Designing a minibinder for a type I restriction-modification subunit M domain

The target is a Microbacteriaceae protein containing the N-terminal domain of a type I restriction-modification system subunit M. The sequence used may be just one domain of it.

Target sequence: MSAVIDAVLADTKPAVLEATKGIEALPEMLQAIKLQEAAGHQFYNTSPFDFGKLVADPADLRSNLNAYLAGFSPNVRDIFERFEFDKTLNKLAEKNKLFAVTEKFAQADFHPNTVS

Starting binder, 81 residues: GEEEELEEVLEKAREFVEELYEYMSGHKYTIGFIAALEILEDLSEEGEEDEEEEIDKAIEIGKELVEEAEEKAEKKEEAAQ

This is the structural model for those sequences.
């Protein structure tokens, strides 16, 4: 019934967050390696957000999305940087379309609106 | 012309989705959302009317790009074996 949620982040987030404890003094590259190992994947996200939380709070979406993107491992963050995604978010927010897209995407026909 | 501009927008978004999918294949919903935002920003110039249709179109295209990336990755994986 629930909307499509980032299952990998939801399953690995507790292990990743636990692994962040006690590695803060290590160089960033070593931290990334340890966190990838904890996640069991080539990427991770250390933010308190997953996609489900982002779409549930459209009022704070702009700030929360920034935090979410910043929490990705360096390999994923590099992709967002190279494609200048922060610029895309800023333009959508300036046009008041970021919230509208998020609201409509959350209501897309997974029929959460029709289940009630 | 107009068709070529649309294809350029789609090609950039496709590359973006493919790179994200390589790392985040378990996050198709999230990648689809990100793609929809990128496509909408590229489509959104002056379309003061049809905003809802633009958003619907961007969401649909984003989902299609994720599906294409998934099929491409599966074929690449099979060829590598």
């Amino acid at each position: 019934m629930s909307a499509v949620i980032d299952a990998v982040l939801a399953d690995t987030k507790p292990a990743v967050l636990e692994a962040t404890k006690g590695i803060e003094a290590l160089p960033e590259m070593l931290q990334a390696i340890k966190l990838q190992e904890a996640a069991g994947h080539q990427f991770y996200n250390t933010s308190p957000f997953d996609f489900g939380k982002l779409v549930a709070d459209p009022a704070d979406l702009r700030s929360n999305l920034n935090a979410y993107l910043a929490g990705f491992s360096p390999n994923v963050r590099d992709i967002f940087e190279r494609f200048e995604f922060d610029k895309t978010l800023n333009k959508l927010a300036e046009k008041n379309k970021l919230f509208a897209v998020t609201e409509k995407f959350a209501q897309a026909d997974f029929h959460p609106n029709t289940v009630s | 012309g107009e068709e070529e501009e649309l294809e350029e927008v789609l090609e950039k978004a496709r590359e973006f989705v493919e790179e994200l999918y390589e790392y985040m294949s378990g996050h198709k919903y999230t990648i689809g959302f990100i793609a929809a935002l990128e496509i909408l920003e590229d489509l959104s110039e002056e379309g003061e009317e049809d905003e809802e249709e633009e958003i619907d179109k961007a969401i649909e295209i984003g989902k299609e790009l994720v599906e294409e990336a998934e099929e491409k990755a599966e074929k690449k994986e099979e060829a590598a074996q």

The site is mostly helical. Its hydrophobic residues include Phe51, Ile79, Phe80, Phe83, Phe85, Leu92, Val101 and Phe105, and its charged ones include Arg82, Lys91, Lys97 and Lys104. The binder meets it with three helices.

Every structure and effect described here comes from a computer prediction, not a measurement. Edits are always to the binder, and each mutant is compared with the parent sequence, the best design so far.

1. So here's the deal with the Glu19Ala, Ile34Tyr mutant: it is predicted to bind the target far worse. In the parent, Glu19 in helix 1 forms a salt bridge with target Arg82, and Ile34 in helix 2 rests against target Phe80 and Phe85. The mutant cannot be placed reliably. Alanine gives up the charge and tyrosine may crowd the aromatic rings, but we cannot separate these effects.

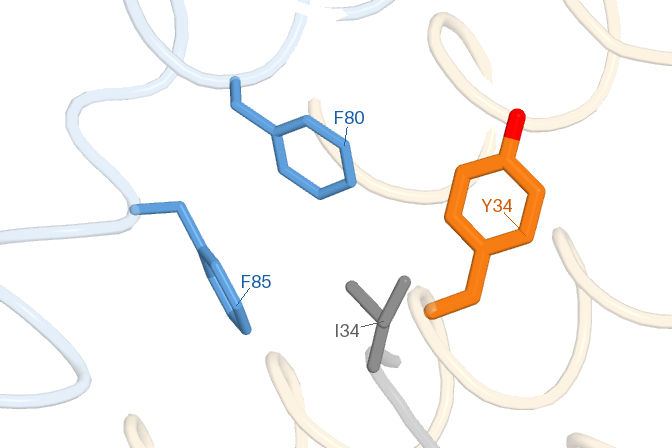
Ile34Tyr laid onto the parent's pose beside target Phe80 and Phe85, with the old side chain gray, the new one orange and target residues blue. Only one of the repeated predictions is pictured each time, with dashes for its possible hydrogen bonds; the description keeps to bonds found in a majority of the models.

2. If Leu20Tyr and Ile59Met go ahead, the parent sequence is expected to remain by far the better binder. Leu20 lies against target Ile79 and Phe80, while Ile59 in helix 3 meets target Lys104 and Phe105. No dependable pose emerges for the mutant. A large, polar-tipped ring may not fit where leucine sits, though the flexible methionine could also contribute.

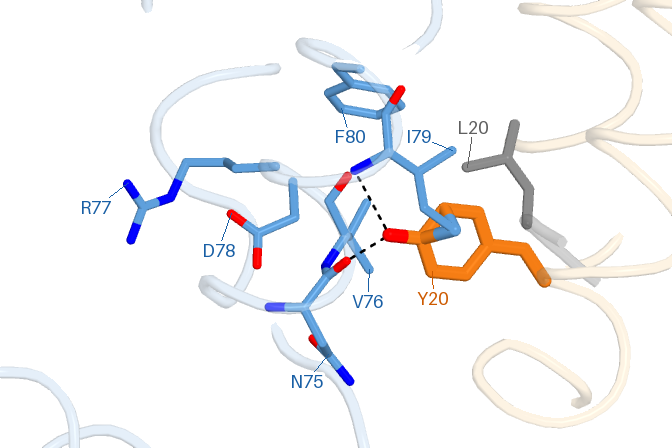
Leu20Tyr beside target residues Asn75 through Phe80.

3. If Glu15Asp, Leu37Gly and Lys63Gly are made, predicted binding is poorer. Asp15 keeps the contact with target Phe83, and Lys63 only grazed the target anyway. Leu37, however, nestled among target Phe85, Leu92 and Val101, and glycine hardly reaches the surface. Glycine leaves a hydrophobic gap and tends to loosen helices, making this the likeliest cause.

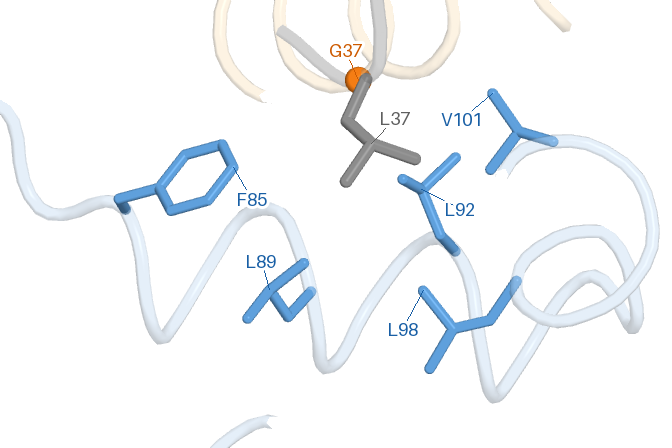
Leu37Gly with target Phe85, Leu89, Leu92, Leu98 and Val101.

4. Here's the deal with Tyr29Gln plus Ile34Gln: modelled binding is far worse. In the parent, Tyr29 in helix 2 touches target Val4, Phe51, Phe105 and Phe110 and hydrogen-bonds to the Phe105 backbone. The mutant's position is uncertain. Both edits offer polar amides to nonpolar surfaces, which plausibly costs water contacts without replacing them.

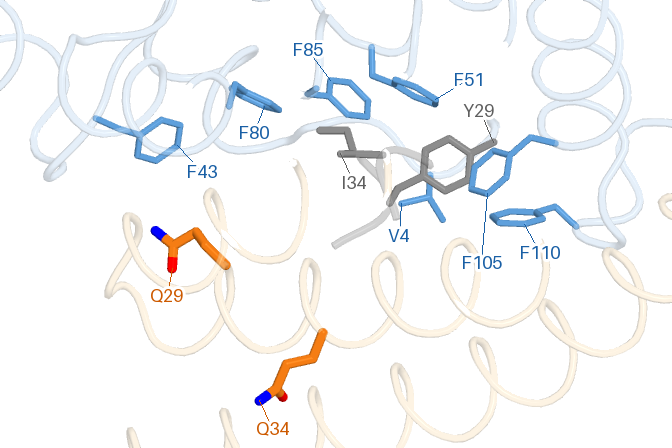
Tyr29Gln and Ile34Gln laid onto the parent's pose, with target residues including Phe51, Phe80, Phe85 and Phe105.

5. If Phe33His and Ser44Asp go ahead, the parent sequence is predicted to stay far ahead. Phe33 in helix 2 sits against target Phe51, Thr102 and Phe105, and Ser44, in a loop, hydrogen-bonds with target Lys95 and Lys97. The mutant finds no convincing placement. Histidine is probably too small and polar for this aromatic patch, although aspartate might also disturb the loop.

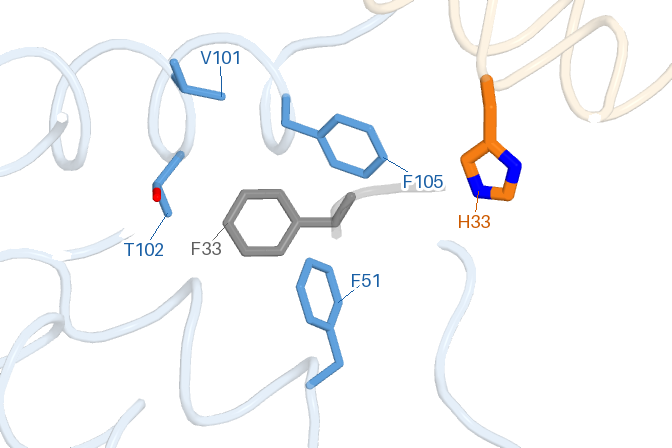
Phe33His laid onto the parent's pose near target Phe51, Val101, Thr102 and Phe105.

6. With Leu20Pro and Phe33Met, binding is expected to be much poorer. Again the pose is unreliable. Proline lacks the backbone NH that a helix needs, so it may distort helix 1 where Leu20 met target Ile79 and Phe80. Methionine stays hydrophobic but offers no ring to target Phe51 and Phe105. Either edit could be responsible.

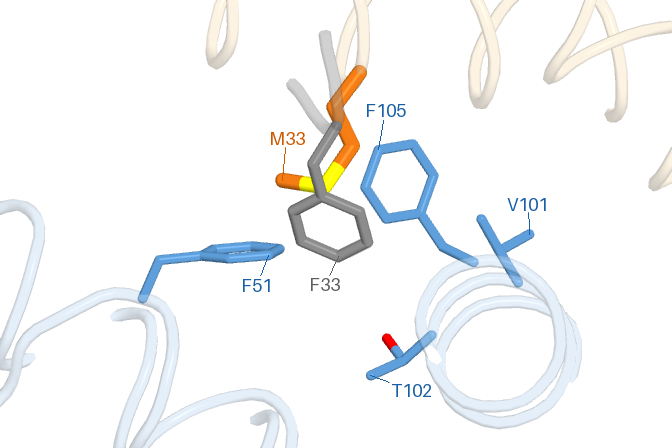
Phe33Met laid onto the parent's pose near target Phe51, Val101, Thr102 and Phe105.

7. So here's the deal with the Glu52Pro, Glu54His mutant: its predicted binding is about the same. These helix 3 glutamates lose their salt bridges to target Lys104 and Lys97, respectively, while binder Glu45 gains one to target Lys91. Exposed charge pairs compete with water and often contribute little, which may explain the tolerance. The parent sequence stays.

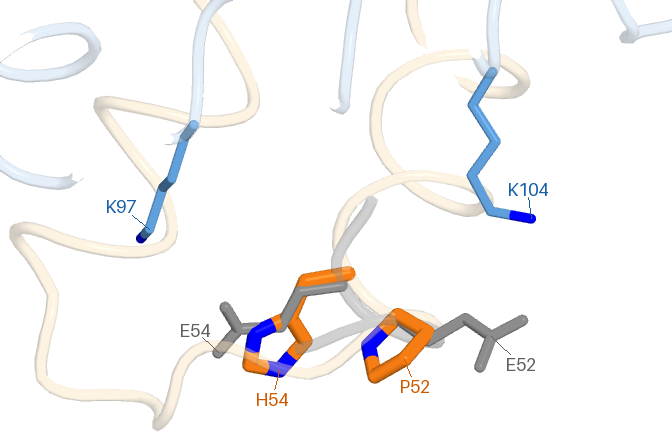
Glu52Pro and Glu54His with target Lys97 and Lys104.

8. If Lys12Leu, Glu15Leu and Phe16Asn go ahead, the parent sequence remains much the better binder in the model. Phe16 in helix 1 fitted among target Ile79, Phe80, Phe83 and Phe85, but asparagine reaches only Phe83. Neither new leucine holds a steady contact, and a new one between binder Thr30 and target Phe72 does not compensate. Removing the ring from this hydrophobic cluster is probably the main cost.

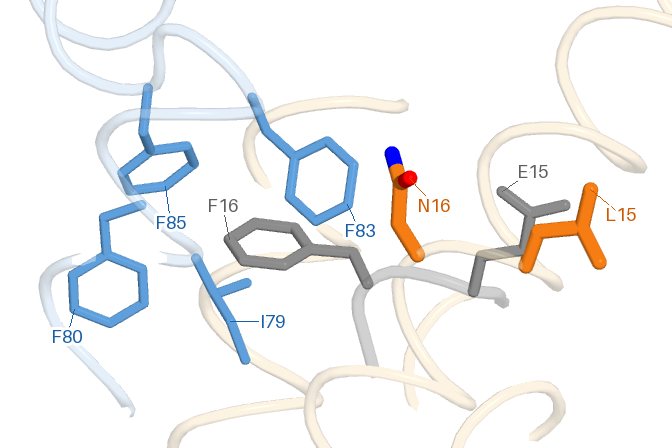
Phe16Asn and Glu15Leu with target Ile79, Phe80, Phe83 and Phe85.

9. If Gly1Asn and His27Tyr are made, binding is predicted to be comparable. Position 1 stays clear of the target. In the loop after helix 1, Tyr27 keeps target Phe43 and trades Val8 for Leu9. Binder Tyr29 shifts from target Phe110 to Asp109, which also pairs with binder Lys63. Contacts seem to be exchanged without net gain, and the edits are not kept.

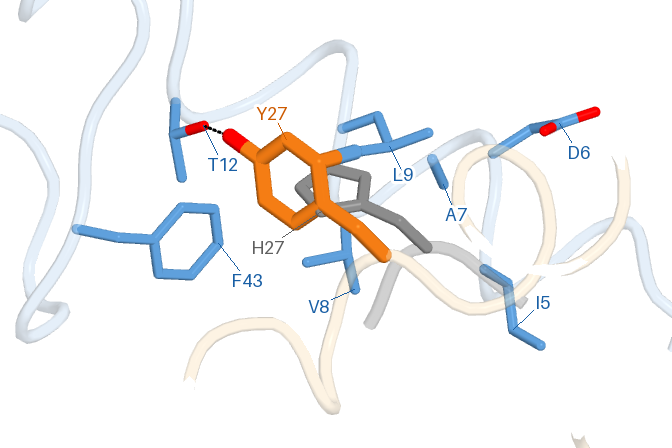
His27Tyr with target Ile5 through Leu9, Thr12 and Phe43.

10. Here's the deal with Met24Phe, Phe33Met and Glu38Asn: the computed binding is far worse. Phe24 keeps methionine's partners, target Phe43, Phe72 and Val76. Met33 loses target Thr102, Asn38 loses the hydrogen bond to target Thr88, and binder Tyr29 leaves target Phe51. Phe33 is a recurring suspect, though unchanged partners do not prove that the bulkier Phe24 fits well.

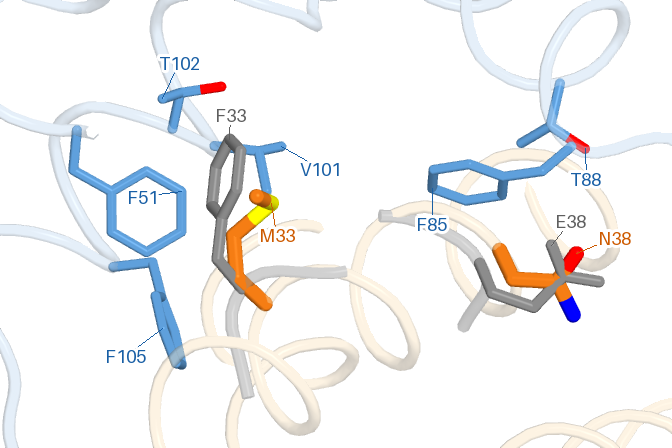
Phe33Met and Glu38Asn with target residues including Phe51, Thr88, Thr102 and Phe105.

11. If Phe16Tyr, Glu38Arg and Glu54Asp go ahead, the parent sequence is expected to remain the better binder. Tyr16 loses target Phe80, Arg38 only brushes target Phe85 and Thr88, and Asp54 drops the bridge to target Lys97. That bridge looked dispensable in mutant 7. Likelier causes are a hydroxyl in the hydrophobic cluster or a positive charge near the target's lysines.

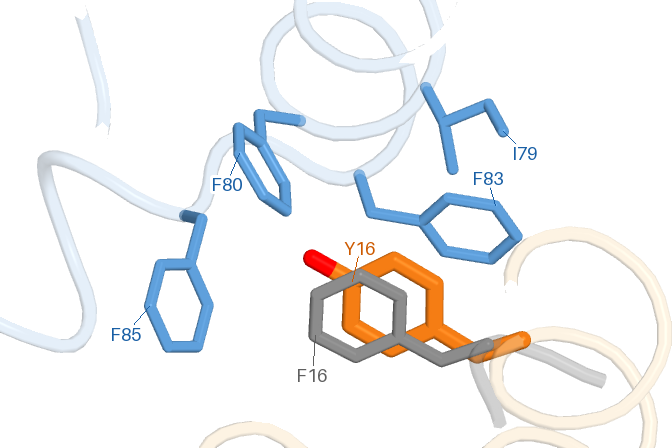
Phe16Tyr with target Ile79, Phe80, Phe83 and Phe85.

12. With Tyr23Gln, Tyr29Val and Ile34Val, predicted binding is comparable, so the parent sequence stays. Gln23 keeps target Asn75 and Ile79 and adds a hydrogen bond to Asn75. Val29 gives up target Val4, Phe51 and the backbone hydrogen bond, but touches Phe105, Phe110 and His111. Val34 still meets target Phe80 and Phe85. Compare mutant 4: positions 29 and 34 accept smaller side chains here, perhaps because both remain hydrophobic.

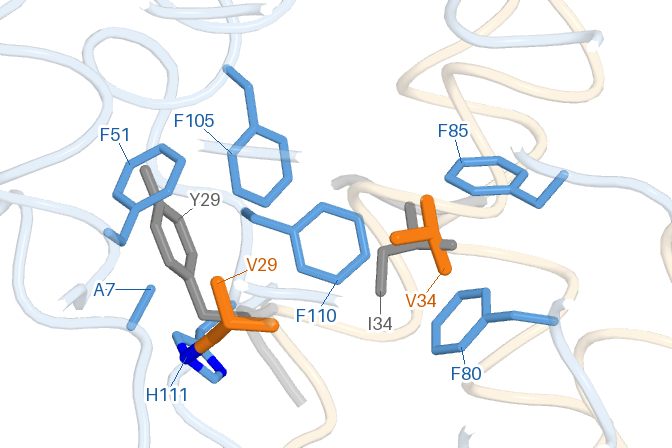
Tyr29Val and Ile34Val with target residues including Phe80, Phe85, Phe105, Phe110 and His111.

13. So here's the deal with the Glu38Gln, Asp56Val mutant: it is modelled to bind about the same. Gln38 loses the hydrogen bond to target Thr88, and Val56 replaces a salt bridge to target Lys104 with simple packing. Neither polar link appears essential, so losing the Thr88 bond is unlikely by itself to explain mutants 10 and 11. The parent sequence is retained.

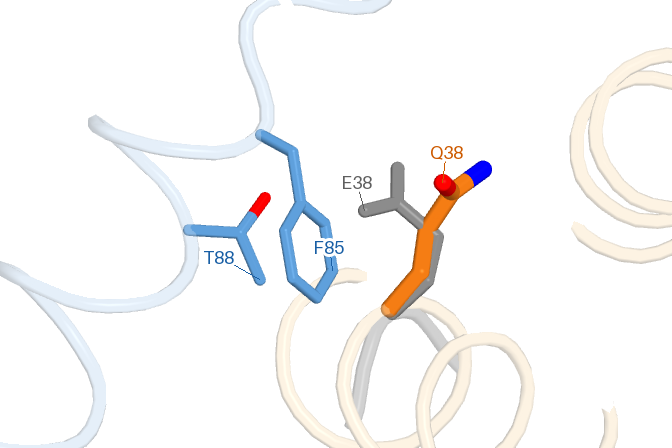
Glu38Gln with target Phe85 and Thr88.

14. If Phe33Arg and Glu52Met go ahead, the parent sequence keeps a large predicted lead. The mutant has no trustworthy pose. Glu52's bridge to target Lys104 was already expendable in mutant 7, so suspicion falls on arginine, which would bury a charge against target Phe51 and Phe105.

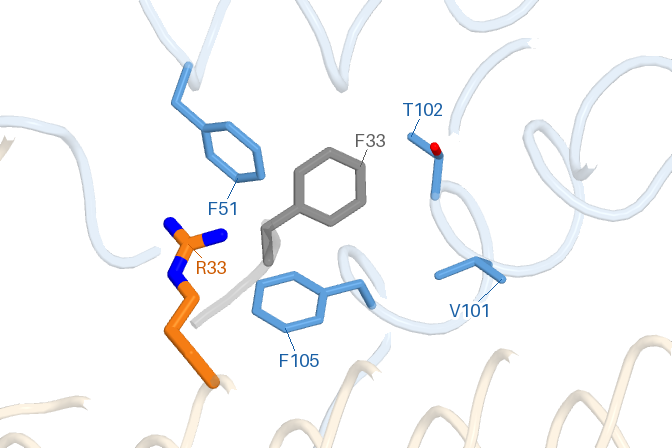
Phe33Arg laid onto the parent's pose near target Phe51, Val101, Thr102 and Phe105.

15. If Tyr23Ile, His27Ser and Gly32Ile are made, binding is predicted to be better. Ile23 keeps target Asn75 and trades Ile79 for Gln42. Ser27 keeps target Phe43, leaves Val8 and hydrogen-bonds to Asp6. In helix 2, Ile32 rests on target Phe105, which glycine only grazed. Meanwhile binder Leu20 loses target Phe80, and Tyr29 stops packing against target Phe51 and Phe105. Replacing a helical glycine with a hydrophobic side chain is a plausible gain, but no edit is isolated. All three enter the parent sequence.

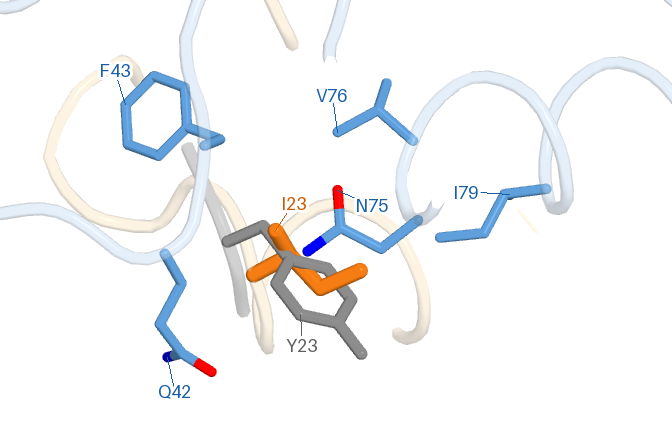
Tyr23Ile with target Gln42, Phe43, Asn75, Val76 and Ile79.

16. Here's the deal with Thr30Leu plus Leu40Phe: predicted binding improves on the new parent sequence. Thr30 hydrogen-bonded to target Asp6, whereas Leu30 lies against target Ile5 and Phe72 and makes a backbone-to-backbone hydrogen bond with Ile5. Phe40 keeps target Leu92 and Lys97 and also reaches Val101. Binder Ser27 loses its bond to target Asp6, and Glu52 its bridge to target Lys104. Broader hydrophobic coverage along helix 2 probably outweighs these losses, and both edits are kept.

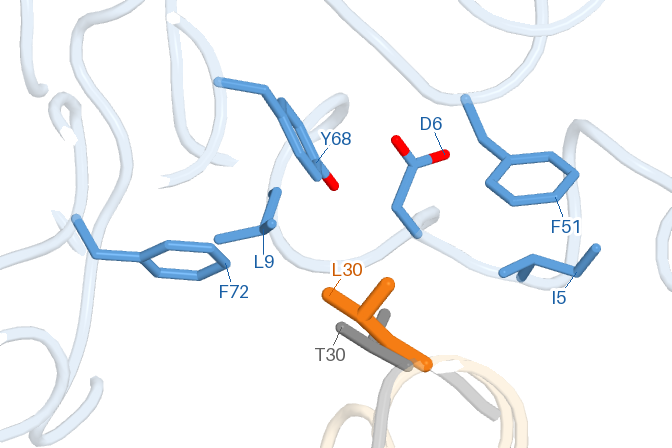
Thr30Leu with target Ile5, Asp6, Leu9, Phe51, Tyr68 and Phe72.

The best design overall is mutant 16, carrying Tyr23Ile, His27Ser, Thr30Leu, Gly32Ile and Leu40Phe. It has a confidently modelled interface and is predicted to bind far better than the starting design.

Final sequence: GEEEELEEVLEKAREFVEELYEIMSGSKYLIIFIAALEIFEDLSEEGEEDEEEEIDKAIEIGKELVEEAEEKAEKKEEAAQ

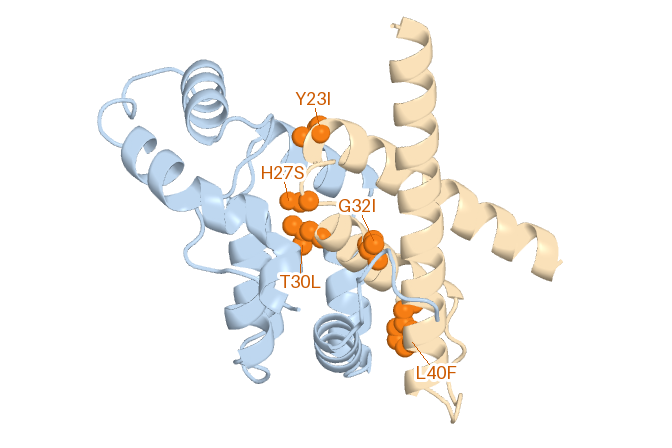
The whole final complex, with the target pale blue, the binder pale orange and side chains that differ from the start as orange spheres.

What does this target want? Since edits always came in groups, each position's role is an inference. The predictions favor a hydrophobic face on binder helices 1 and 2. That means phenylalanine at 16 for the target's Ile79, Phe80, Phe83 and Phe85 cluster, and at 33 for target Phe51 and Phe105. It also means leucine at 20 and 37, and isoleucine or valine at 34. They favor extending this face with Leu30, Ile32 and Phe40, accompanied by Ile23 and Ser27.

There is more freedom at binder positions 23, 27 and 29, and the salt bridges from 52, 54 and 56 appear optional. The predictions disfavor polar or charged groups in the hydrophobic face, any tested replacement of Phe16 or Phe33, tyrosine at 20 or 34, proline at 20 and glycine at 37.